# Reading an antibody interface on a DUF2004 domain-containing protein

The target is a DUF2004 domain-containing protein from Acinetobacter.

Target sequence: MNKELSARAVLQQAAINSTHPFHNAILEFIQHHLDEIETSYWQKYFHTAQPSLIQVVEKLEFKSNTLPDDELDIEEMTYYENHLDFSLPDEISQYVICVVFEEDSIIDVCMES

Starting antibody, with residues numbered straight along each chain: VH: DVQLKQSGPGLVQPSQSLSITCTVSGFSLSLGNWHWVRQSPGKGLEWLGVIKPLGETHYNAAFISRLTISKDNSKSQVFFKMNSLQANDTGIYYCGRLRSSSNSDYWGQGTSVTVSS VL: DIQMTQTTSSLSASLGDRVTISCRASQDIKKKLNWYQQKPDGTVKLLIYYASLLQSGVPSRFSGSGSGTDYSLTISNLEQEDIATYFCQQDHDYPWTFGGGTKLEIK

Predicted complex (target, then binder):
């Protein structure tokens, strides 16, 4: 829970500040999806054909790990604890923004599939 | 500061195996994708394969029958093994942490490999 | 496999010049196009990713553009340190593939 709130805060800061070290990760994610997804999706979920970075970031959905904890080994549990994935609404895309932690610090933000 | 340091033999006999170890400092192996690329005069740059954080691998189909990529997270080492080398396998072999939108790519210094009889 | 073509294998230019290096993919790669610099000592560095996004620490005199199958790297105000070979590379599909490179020399 604390990690999700921290990740969302950093994504929002990166979206509004073009000099933020993670700004380009958000740009890549959004430009990719604006290029690939039809306008009706953006109108439905964002009420605009051209959402801003912050509008998209605010609507991202946190994706929890889909396996039960008792089916994960220690390395897998550690991986999912430190890799938080956020997706566009309605499972429209296989791509996510992944926020990577080392201990309690965010060390990377990247587009993953 | 992230560094990738490669070790392994430079001269290999035909039909022998090539083993290269990529030792990583300043970054955890569990946090990135680790690629291998070679550069040769005849074929230029060729992507060979990748190992992902949880150990999943993808190989270039041209090499899949003789290439194994593995790693040991606790030793911060990525391993490259290619069997049955021939003269056209001569080149420079690189390990790399490639393509992160927030961080620079990191490349090893390269391992020059000569296959001669 | 996606073929990446750089038809110009070498270029000569003067300090302060603006040069453009072209790259063509054999199919639409959805802007998943990267530009690498290889210095004469063999050092490899990512310059541009997703066709036009500048990698951290790369001077703003480097820029990229393109979509579909046609891409370009532009270097403005050439400096001595820009002596290198420049490669395009696609990461749209495995196997990742590289262009043949364009060697830049400064007169």
């Amino acid at each position: 829970m604390n990690k999700e709130l921290s990740a969302r805060a950093v994504l929002q800061q990166a979206a509004i500040n073009s000099t933020h070290p993670f700004h380009n990760a958000i740009l890549e994610f959004i430009q990719h999806h604006l290029d690939e997804i039809e306008t009706s999706y953006w109108q439905k979920y964002f009420h605009t054909a051209q959402p801003s970075l912050i509008q998209v970031v605010e609507k991202l959905e946190f994706k929890s790990n889909t396996l039960p904890d008792d089916e994960l080994d220690i390395e897998e549990m550690t991986y999912y604890e430190n890799h938080l994935d956020f997706s566009l609404p309605d499972e429209i895309s296989q791509y996510v923004i992944c926020v990577v932690f080392e201990e309690d610090s965010i060390i990377d933000v990247c587009m993953e599939s | 500061d992230v560094q990738l340091k490669q070790s392994g033999p430079g001269l290999v006999q035909p039909s022998q195996s090539l083993s290269i170890t990529c030792t990583v400092s300043g970054f955890s192996l569990s946090l990135g994708n680790w690629h291998w690329v070679r550069q040769s005069p005849g074929k230029g740059l060729e992507w060979l394969g990748v190992i992902k954080p949880l150990g999943e691998t993808h190989y270039n189909a041209a090499f899949i029958s003789r290439l194994t990529i593995s790693k040991d997270n606790s030793k911060s080492q990525v391993f490259f093994k290619m069997n049955s080398l021939q003269a056209n396998d001569t080149g420079i072999y690189y390990c790399g942490r490639l393509r992160s939108s927030s961080n620079s790519d990191y490349w090893g210094q390269g391992t020059s490999v000569t296959v001669s009889s | 496999d996606i073929q990446m073509t750089q038809t110009t294998s070498s270029l000569s230019a003067s300090l302060g010049d603006r040069v453009t290096i072209s790259c063509r993919a054999s199919q639409d790669i959805k802007k998943k196009l990267n530009w690498y610099q290889q210095k004469p000592d063999g050092t490899v560095k990512l310059l541009i990713y997703y066709a036009s996004l500048l990698q951290s620490g790369v001077p703003s005199r480097f820029s990229g553009s393109g979509s579909g199958t046609d891409y370009s790297l532009t270097i403005s105000n050439l400096e001595q340190e820009d002596i290198a070979t420049y490669f395009c590379q696609q990461d749209h599909d495995y196997p990742w593939t590289f262009g043949g490179g364009t060697k830049l020399e400064i007169k």

Nobody measured binding here; the structures and the effects described are all computed by a structure prediction model.

## Light chain CDR1 and CDR2 along the target's helix

The first mutant carried two light-chain substitutions, Lys32Phe in CDR1 and Tyr50Phe in CDR2. Lys32 hydrogen-bonded to target Tyr95. Tyr50 packed against target Glu28, Gln31 and His32, and also hydrogen-bonded to Asp35 and to the backbone of His32.

For Lys32Phe with Tyr50Phe, the model expected binding to rise, so both were carried forward. Phe32 now packed on target His32 and Met111. Phe50 kept its packing but gave up both hydrogen bonds. The added aromatic packing may have outweighed the lost polar contacts, though the pair was not separated.

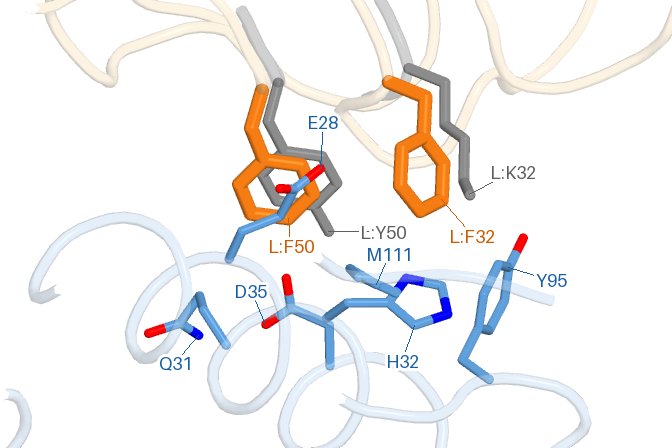
Light-chain Lys32Phe and Tyr50Phe beside target Glu28, Gln31, His32, Asp35, Tyr95 and Met111, with old side chains in gray, new ones in orange and the target in blue. Throughout, dashed lines are the polar contacts of just the one model drawn; only those that persist from model to model count as bonds in the text.

## The two CDR2 loops and the edge of heavy CDR1

The next mutant combined heavy Leu54Tyr with light Leu53Ala, both in CDR2. Heavy Leu54 packed on target Glu76 and Tyr79, while light Leu53 sat against Asn24, Leu27 and Glu28 on another helix.

The predicted interaction between the target and the Leu54Tyr/Leu53Ala variant suffered badly, and the best design so far stood. The model could not settle on a binding arrangement, so there are no new contacts to read. One substitution added bulk and the other removed it; either could be to blame.

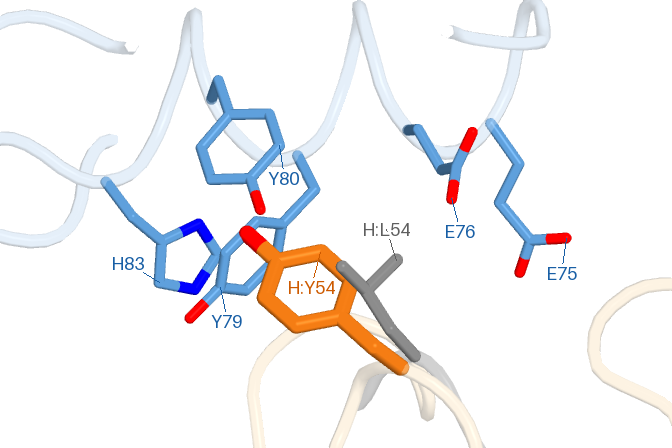
Heavy Leu54Tyr, laid onto the earlier design's pose, near target Glu75, Glu76, Tyr79, Tyr80 and His83.

Another mutant paired heavy Ser30Arg in CDR1 with light Leu53Tyr in CDR2. Ser30 only grazed target Tyr79 and His83. Light Leu53 still held its place against Asn24, Leu27 and Glu28.

After Ser30Arg and Leu53Tyr, predicted binding to the target was, tentatively, much reduced, and neither substitution was kept. Again no dependable placement emerged. Both new side chains are much larger than the old ones, which may have made them hard to fit, but the result does not say which mattered.

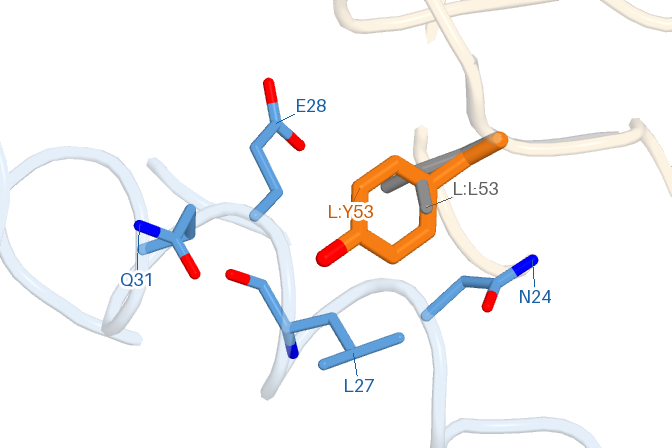
Light Leu53Tyr, laid onto the earlier design's pose, near target Asn24, Leu27, Glu28 and Gln31.

## Heavy CDR1 and CDR3 against the target's strands

Here heavy Leu31Trp in CDR1 was joined by heavy Ser101Leu in CDR3. Leu31 packed on target Glu102. Ser101 packed on Ala25 and hydrogen-bonded to both Asp108 and the backbone of Val109.

For Leu31Trp with Ser101Leu, the model expected binding to fall sharply, and the earlier design was retained. It offered no trustworthy pose for the pair. Leucine cannot make the side-chain hydrogen bonds that Ser101 made, a plausible part of the loss, but the bulky Trp31 arrived at the same time.

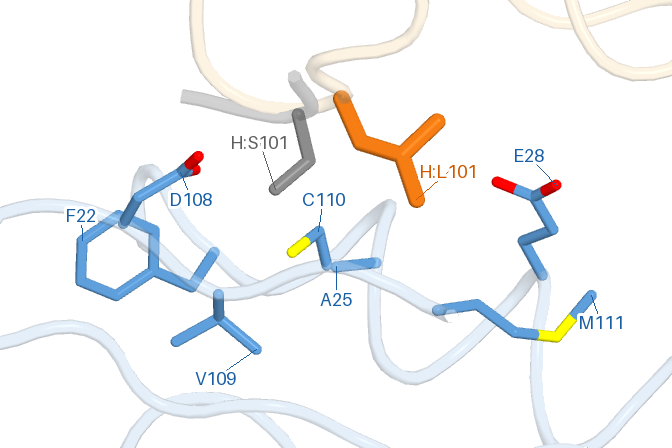
Heavy Ser101Leu near target Phe22, Ala25, Glu28, Asp108, Val109, Cys110 and Met111.

## Light chain CDR1 and CDR2, one residue at a time

Light Lys30Arg was a single substitution in CDR1. Lys30 packed on target Glu36 and formed a salt bridge with it.

The predicted interaction between the target and the Lys30Arg variant suffered, so lysine stayed. Arg30 kept both the packing and the salt bridge. The contacts therefore do not explain the drop, and a shared positive charge was evidently not enough for the model to treat the two residues as equals.

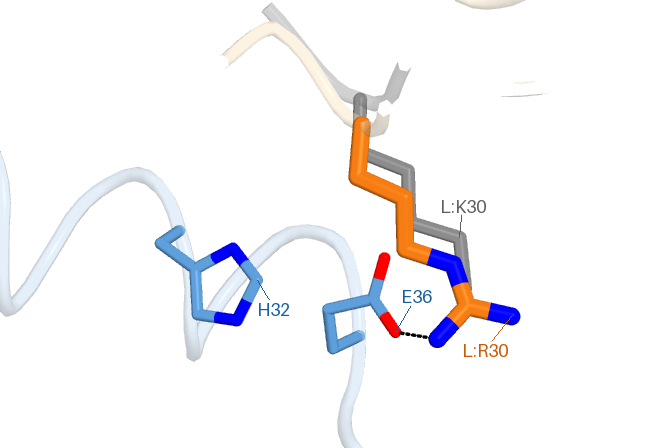
Light Lys30Arg near target His32 and Glu36.

Light Leu53Phe tested an aromatic side chain in CDR2, where Leu53 packed on target Asn24, Leu27 and Glu28.

After Leu53Phe, predicted binding to the target was, tentatively, reduced, and Leu53 remained. Phe53 touched the same three residues, and light Phe32 gained packing on Tyr95. However, light Tyr49 lost its packing on Glu28, and the backbone of light Leu54 lost its hydrogen bond to Asn24. The larger ring may have disturbed its neighbors.

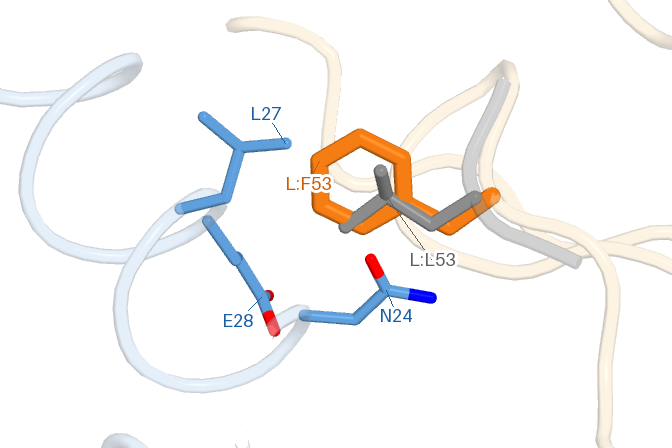
Light Leu53Phe near target Asn24, Leu27 and Glu28.

## Heavy CDR1 and the light framework

The next mutant joined heavy Leu31Ser in CDR1 to light Tyr49Leu in the framework. Heavy Leu31 packed on target Glu102, and light Tyr49 packed on Glu28.

For Leu31Ser with Tyr49Leu, the model expected binding to rise, and both entered the best design so far. Neither new side chain made more than light contact. Nearby, heavy Ser28 gained hydrogen bonds to target Glu102 through both backbone and side chain, and the backbone of heavy Ser30 gained one to His83. In CDR3, heavy Ser100 lost its hydrogen bond to Asp108, while Ser101 and Ser102 lost packing on Ala25 and Phe22. A small residue at 31 may have given CDR1 room to settle, but the pair shares the credit.

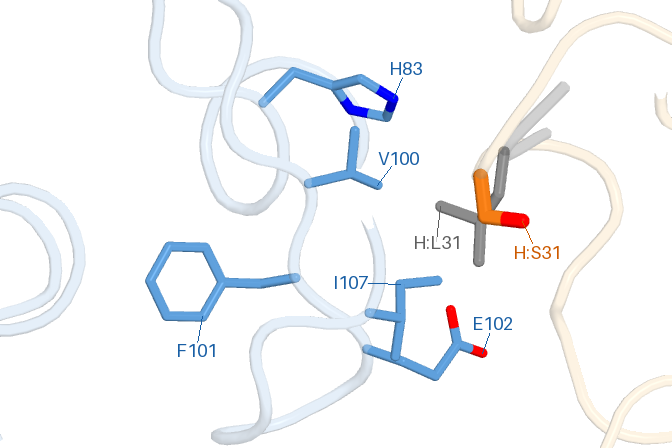
Heavy Leu31Ser near target His83, Val100, Phe101, Glu102 and Ile107.

## The CDR3 loops and their light CDR1 neighbor

Heavy Arg99Gln in CDR3 was combined with light Phe32Tyr in CDR1. Arg99 made only glancing contact with target Cys110 and Met111. Phe32 packed on His32, Tyr95 and Met111.

The predicted interaction between the target and the Arg99Gln/Phe32Tyr variant suffered badly, leaving the best design unchanged. Gln99 found no lasting contact. Tyr32 packed on and hydrogen-bonded to His32 but lost Tyr95 and Met111. Heavy Ser102 gained a hydrogen bond to Asp108, while heavy Ser28 lost its side-chain bond to Glu102 and light Gln55 lost one to Asn24. Reduced packing by residue 32 may have contributed, but the two substitutions cannot be separated.

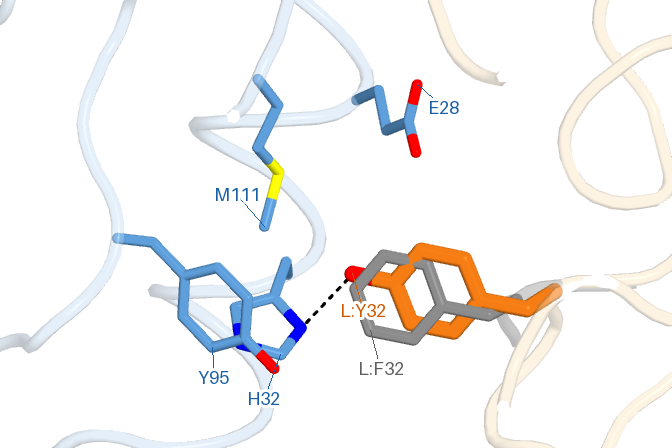
Light Phe32Tyr near target Glu28, His32, Tyr95 and Met111.

Light Asp91Tyr changed one residue in CDR3. Asp91 had no stable contact with the target.

After Asp91Tyr, predicted binding to the target was, tentatively, improved, and Tyr91 was carried forward. It hydrogen-bonded to target Glu28. In exchange, the backbone of heavy Ser28 lost its bond to Glu102, and heavy Asn103 lost one to the backbone of Pro21. Replacing a negative side chain with a neutral one near acidic Glu28 probably helped.

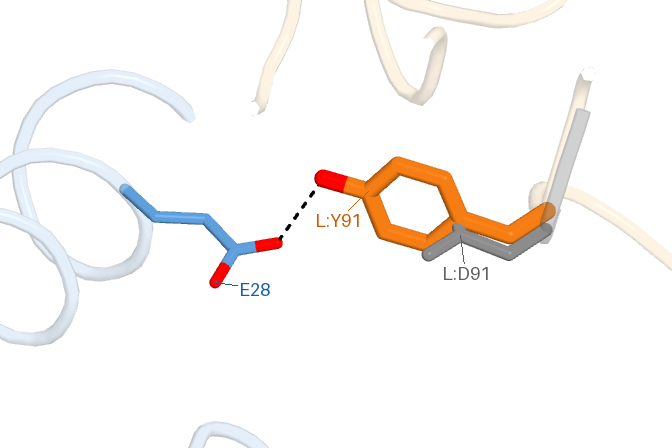
Light Asp91Tyr near target Glu28.

## Heavy CDR1 and CDR3, then light CDR2

Heavy Ser31Asn in CDR1 came with heavy Ser100Arg in CDR3. Ser31 lay lightly near target His83, Val100, Glu102 and Ile107, and Ser100 had no steady partner.

For Ser31Asn with Ser100Arg, the model expected binding to hold at about the same level, so the serines stayed. Asn31 packed on Val100 and Ile107 and hydrogen-bonded to Glu102 and the backbone of Phe101. Arg100 brushed Glu28, Tyr95, Met111 and Ser113, while heavy Ser101 gained a bond to Glu28. These extra contacts brought no clear predicted benefit, for reasons the structure does not show.

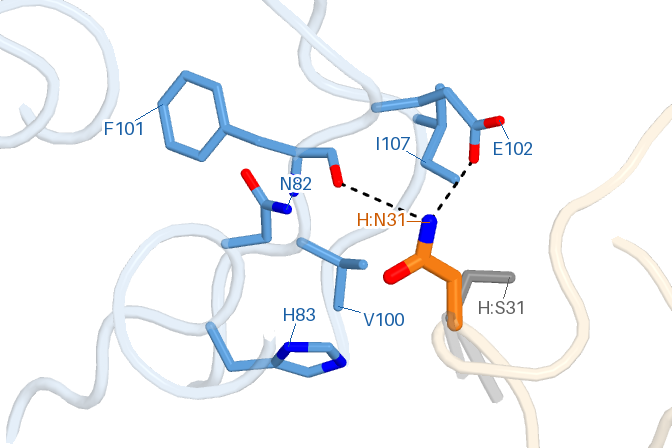
Heavy Ser31Asn near target Asn82, His83, Val100, Phe101, Glu102 and Ile107.

Light Phe50His returned to CDR2, where Phe50 packed on target Glu28, Gln31 and His32.

The predicted interaction between the target and the Phe50His variant suffered, and Phe50 was kept. His50 still packed on Glu28 and His32 but traded packing on Gln31 for a hydrogen bond to it. Light Leu49 gained packing on Glu28. The more polar ring was probably a poorer fit for a position that works mainly by packing.

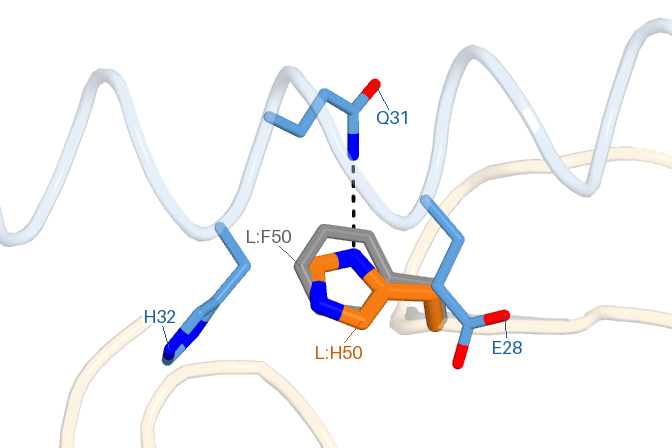
Light Phe50His near target Glu28, Gln31 and His32.

Light Leu54Gln came next in the same loop. Leu54 met the target through its backbone, which hydrogen-bonded to Asn24.

After Leu54Gln, predicted binding to the target was, tentatively, about unchanged, and leucine remained. Gln54 kept that backbone bond, and the backbone of heavy Ser28 gained one to Glu102. Because residue 54 works through its backbone, its side chain may matter little.

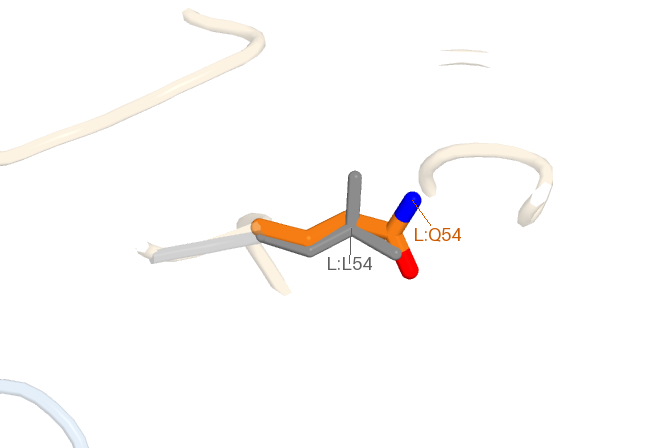
Light Leu54Gln, with no target residue close enough to be drawn.

Heavy Ser101Arg in CDR3 was paired with light Phe32Ile in CDR1. Ser101 packed on target Ala25; Phe32 packed on His32, Tyr95 and Met111.

For Ser101Arg with Phe32Ile, the model expected binding to fall sharply, and neither was adopted. The complex had no reliable predicted arrangement. A long charged side chain replaced a small one just as an aromatic ring was lost, so the cause stays open.

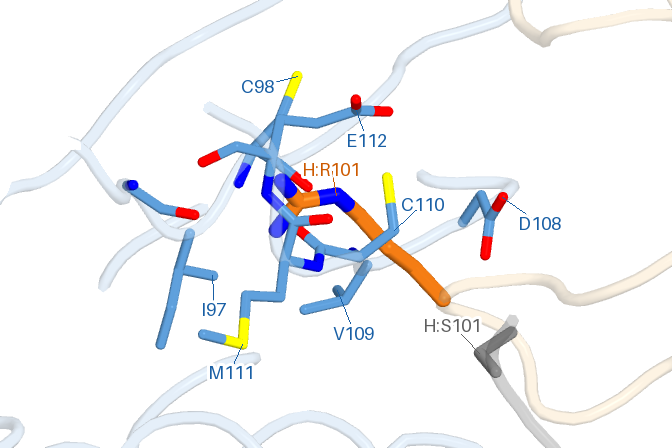
Heavy Ser101Arg, laid onto the earlier design's pose, near target Val96, Ile97, Cys98, Asp108, Val109, Cys110, Met111 and Glu112.

## Heavy CDR2 and its acidic helix

Heavy Leu54Ile was a lone substitution in CDR2, where Leu54 packed on target Glu76 and Tyr79.

The predicted interaction between the target and the Leu54Ile variant was essentially unaffected, and Leu54 stayed. Ile54 held on to Tyr79 but not Glu76. Its similar size and greasy character may explain the tolerance.

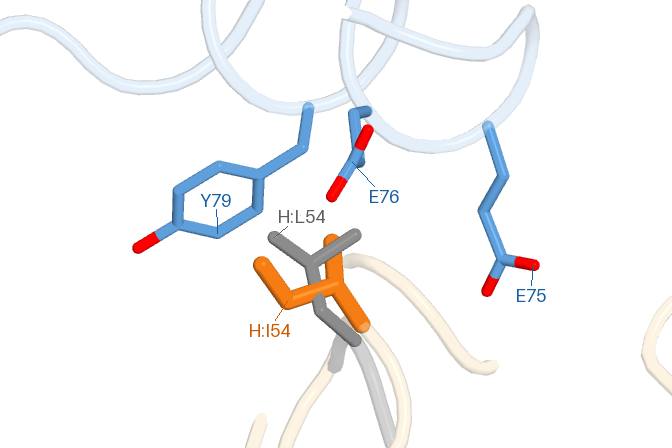
Heavy Leu54Ile near target Glu75, Glu76 and Tyr79.

Heavy Leu54Asn then appeared alongside light Lys31Asn in CDR1. Heavy Leu54 again packed on Glu76 and Tyr79, while light Lys31 formed a salt bridge with target Asp35.

After Leu54Asn and Lys31Asn, predicted binding to the target was, tentatively, much reduced, and both were dropped. Asn54 packed only on Tyr79, and Asn31 barely reached Asp35, although light Lys30 gained packing on His32. Losing the positive charge opposite Asp35 is a likely contributor, but the change at heavy 54 may also have hurt.

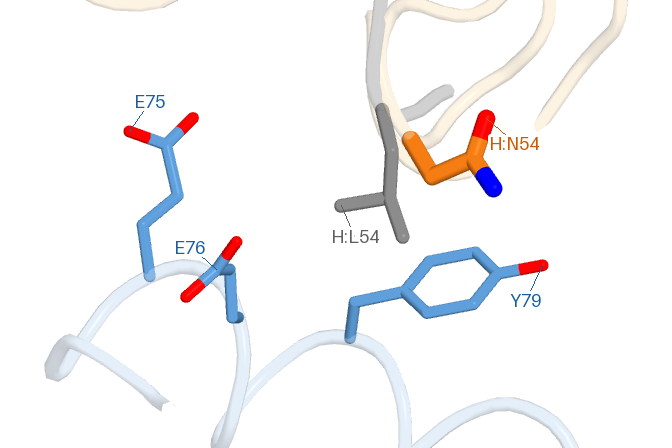
Heavy Leu54Asn near target Glu75, Glu76 and Tyr79.

## Heavy CDR1, light CDR2 and the center

Heavy Ser31Thr revisited CDR1, where Ser31 had only light contact with His83, Val100, Glu102 and Ile107.

For Ser31Thr, the model expected binding to hold roughly steady, and serine was retained. Thr31 packed on Val100 and Ile107, and the backbone of heavy Ser28 gained a hydrogen bond to Glu102. Threonine is also small and polar, which may be why it was tolerated.

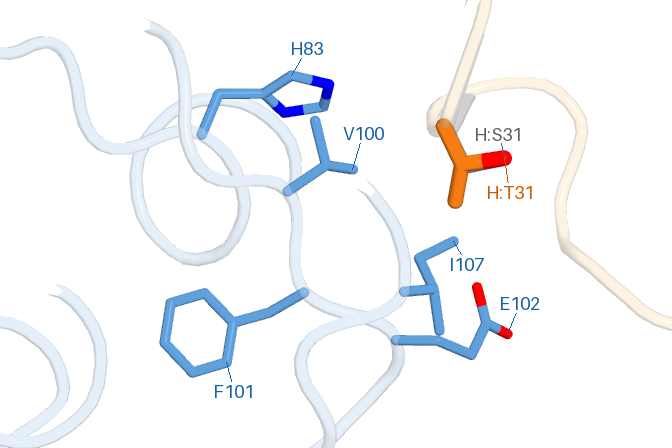
Heavy Ser31Thr near target His83, Val100, Phe101, Glu102 and Ile107.

Light Leu53Asn put a polar side chain in CDR2, in place of the leucine packed on Asn24, Leu27 and Glu28.

The predicted interaction between the target and the Leu53Asn variant suffered, so Leu53 stayed. Asn53 packed only on Leu27 and hydrogen-bonded to Gln31. The backbone of heavy Ser28 also gained a bond to Glu102. The new polar contacts apparently did not make up for the lost packing.

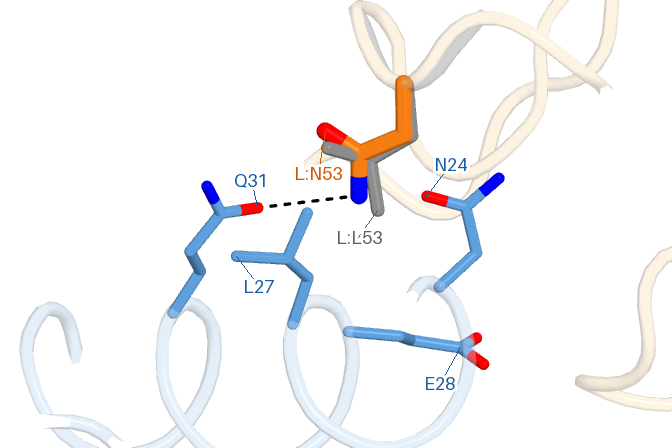
Light Leu53Asn near target Asn24, Leu27, Glu28 and Gln31.

Heavy Arg99Tyr in CDR3 was joined by light Leu49Ile in the framework. Arg99 had no steady target contact, and Leu49 lay lightly near Asn24 and Glu28.

After Arg99Tyr and Leu49Ile, predicted binding to the target was, tentatively, about unchanged, and neither was taken up. Tyr99 hydrogen-bonded to Glu28. Heavy Ser101 gained packing on Cys110 and bonds to Glu28 and the backbone of Met111, while light Gln55 lost its bond to Asn24. Ile49 still only skimmed Glu28. Why these gains did not register is unclear.

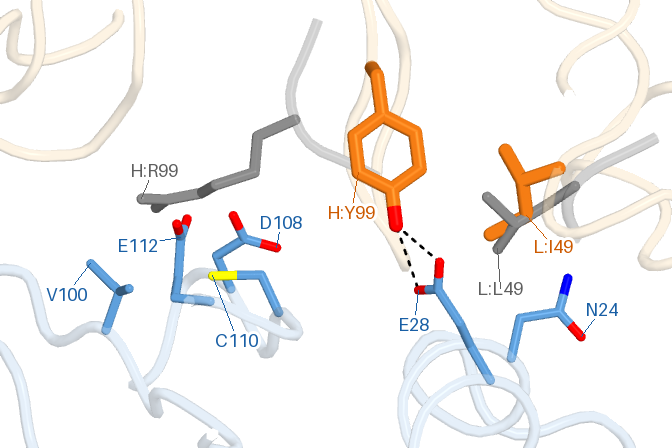
Heavy Arg99Tyr and light Leu49Ile near target Asn24, Glu28, Val100, Asp108, Cys110 and Glu112.

The best design overall was the one carrying heavy Ser31 with light Phe32, Leu49, Phe50 and Tyr91, and its predicted improvement over the starting antibody was large.

Best design: VH: DVQLKQSGPGLVQPSQSLSITCTVSGFSLSSGNWHWVRQSPGKGLEWLGVIKPLGETHYNAAFISRLTISKDNSKSQVFFKMNSLQANDTGIYYCGRLRSSSNSDYWGQGTSVTVSS VL: DIQMTQTTSSLSASLGDRVTISCRASQDIKKFLNWYQQKPDGTVKLLILFASLLQSGVPSRFSGSGSGTDYSLTISNLEQEDIATYFCQQYHDYPWTFGGGTKLEIK

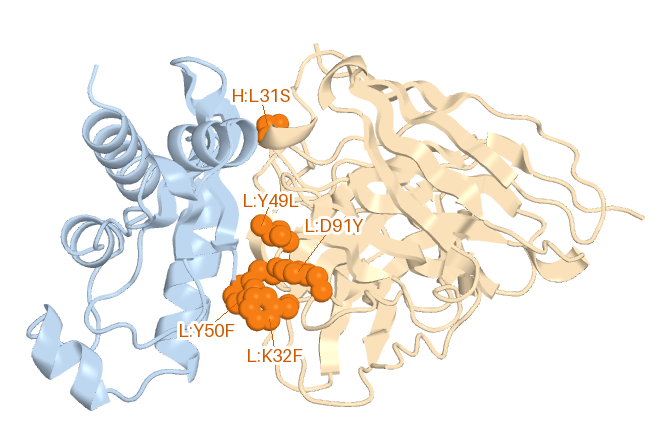
The whole complex, with the target in pale blue, the antibody in pale orange and the side chains that differ from the start shown as orange spheres.

## What this target wants from a binder

The predictions favor a light chain that packs closely along the helix bearing Leu27, Glu28, Gln31 and His32. Leucine at light 53 is the clearest preference: phenylalanine and asparagine each weakened predicted binding on their own. Light 50 favors phenylalanine over histidine. Phenylalanine also looks suitable at light 32, though every test there came with a second substitution.

The target's acidic residues favor positive or neutral partners. Keep lysine at light 30, facing Glu36; even arginine was predicted to be worse. Lysine at light 31 makes a salt bridge with Asp35, and its loss coincided with a large predicted drop, though not alone. At light 91, tyrosine near Glu28 was favored over aspartate. Heavy Arg97, which pairs with Asp108, was never varied, so its importance is only suggested by its contact.

On the heavy chain, small polar residues suit position 31: serine and threonine were predicted to be about equal, and asparagine held up in a pair. Position 54 accepts leucine or isoleucine against Tyr79. At heavy 101, serine is the cautious choice, since leucine and arginine each appeared in pairs with large predicted losses. Light 54 tolerates glutamine, as its contact comes from the backbone.

Above all, the predictions advise against trading well-packed leucine or phenylalanine on the light chain for polar side chains, and against counting new hydrogen bonds as guaranteed gains.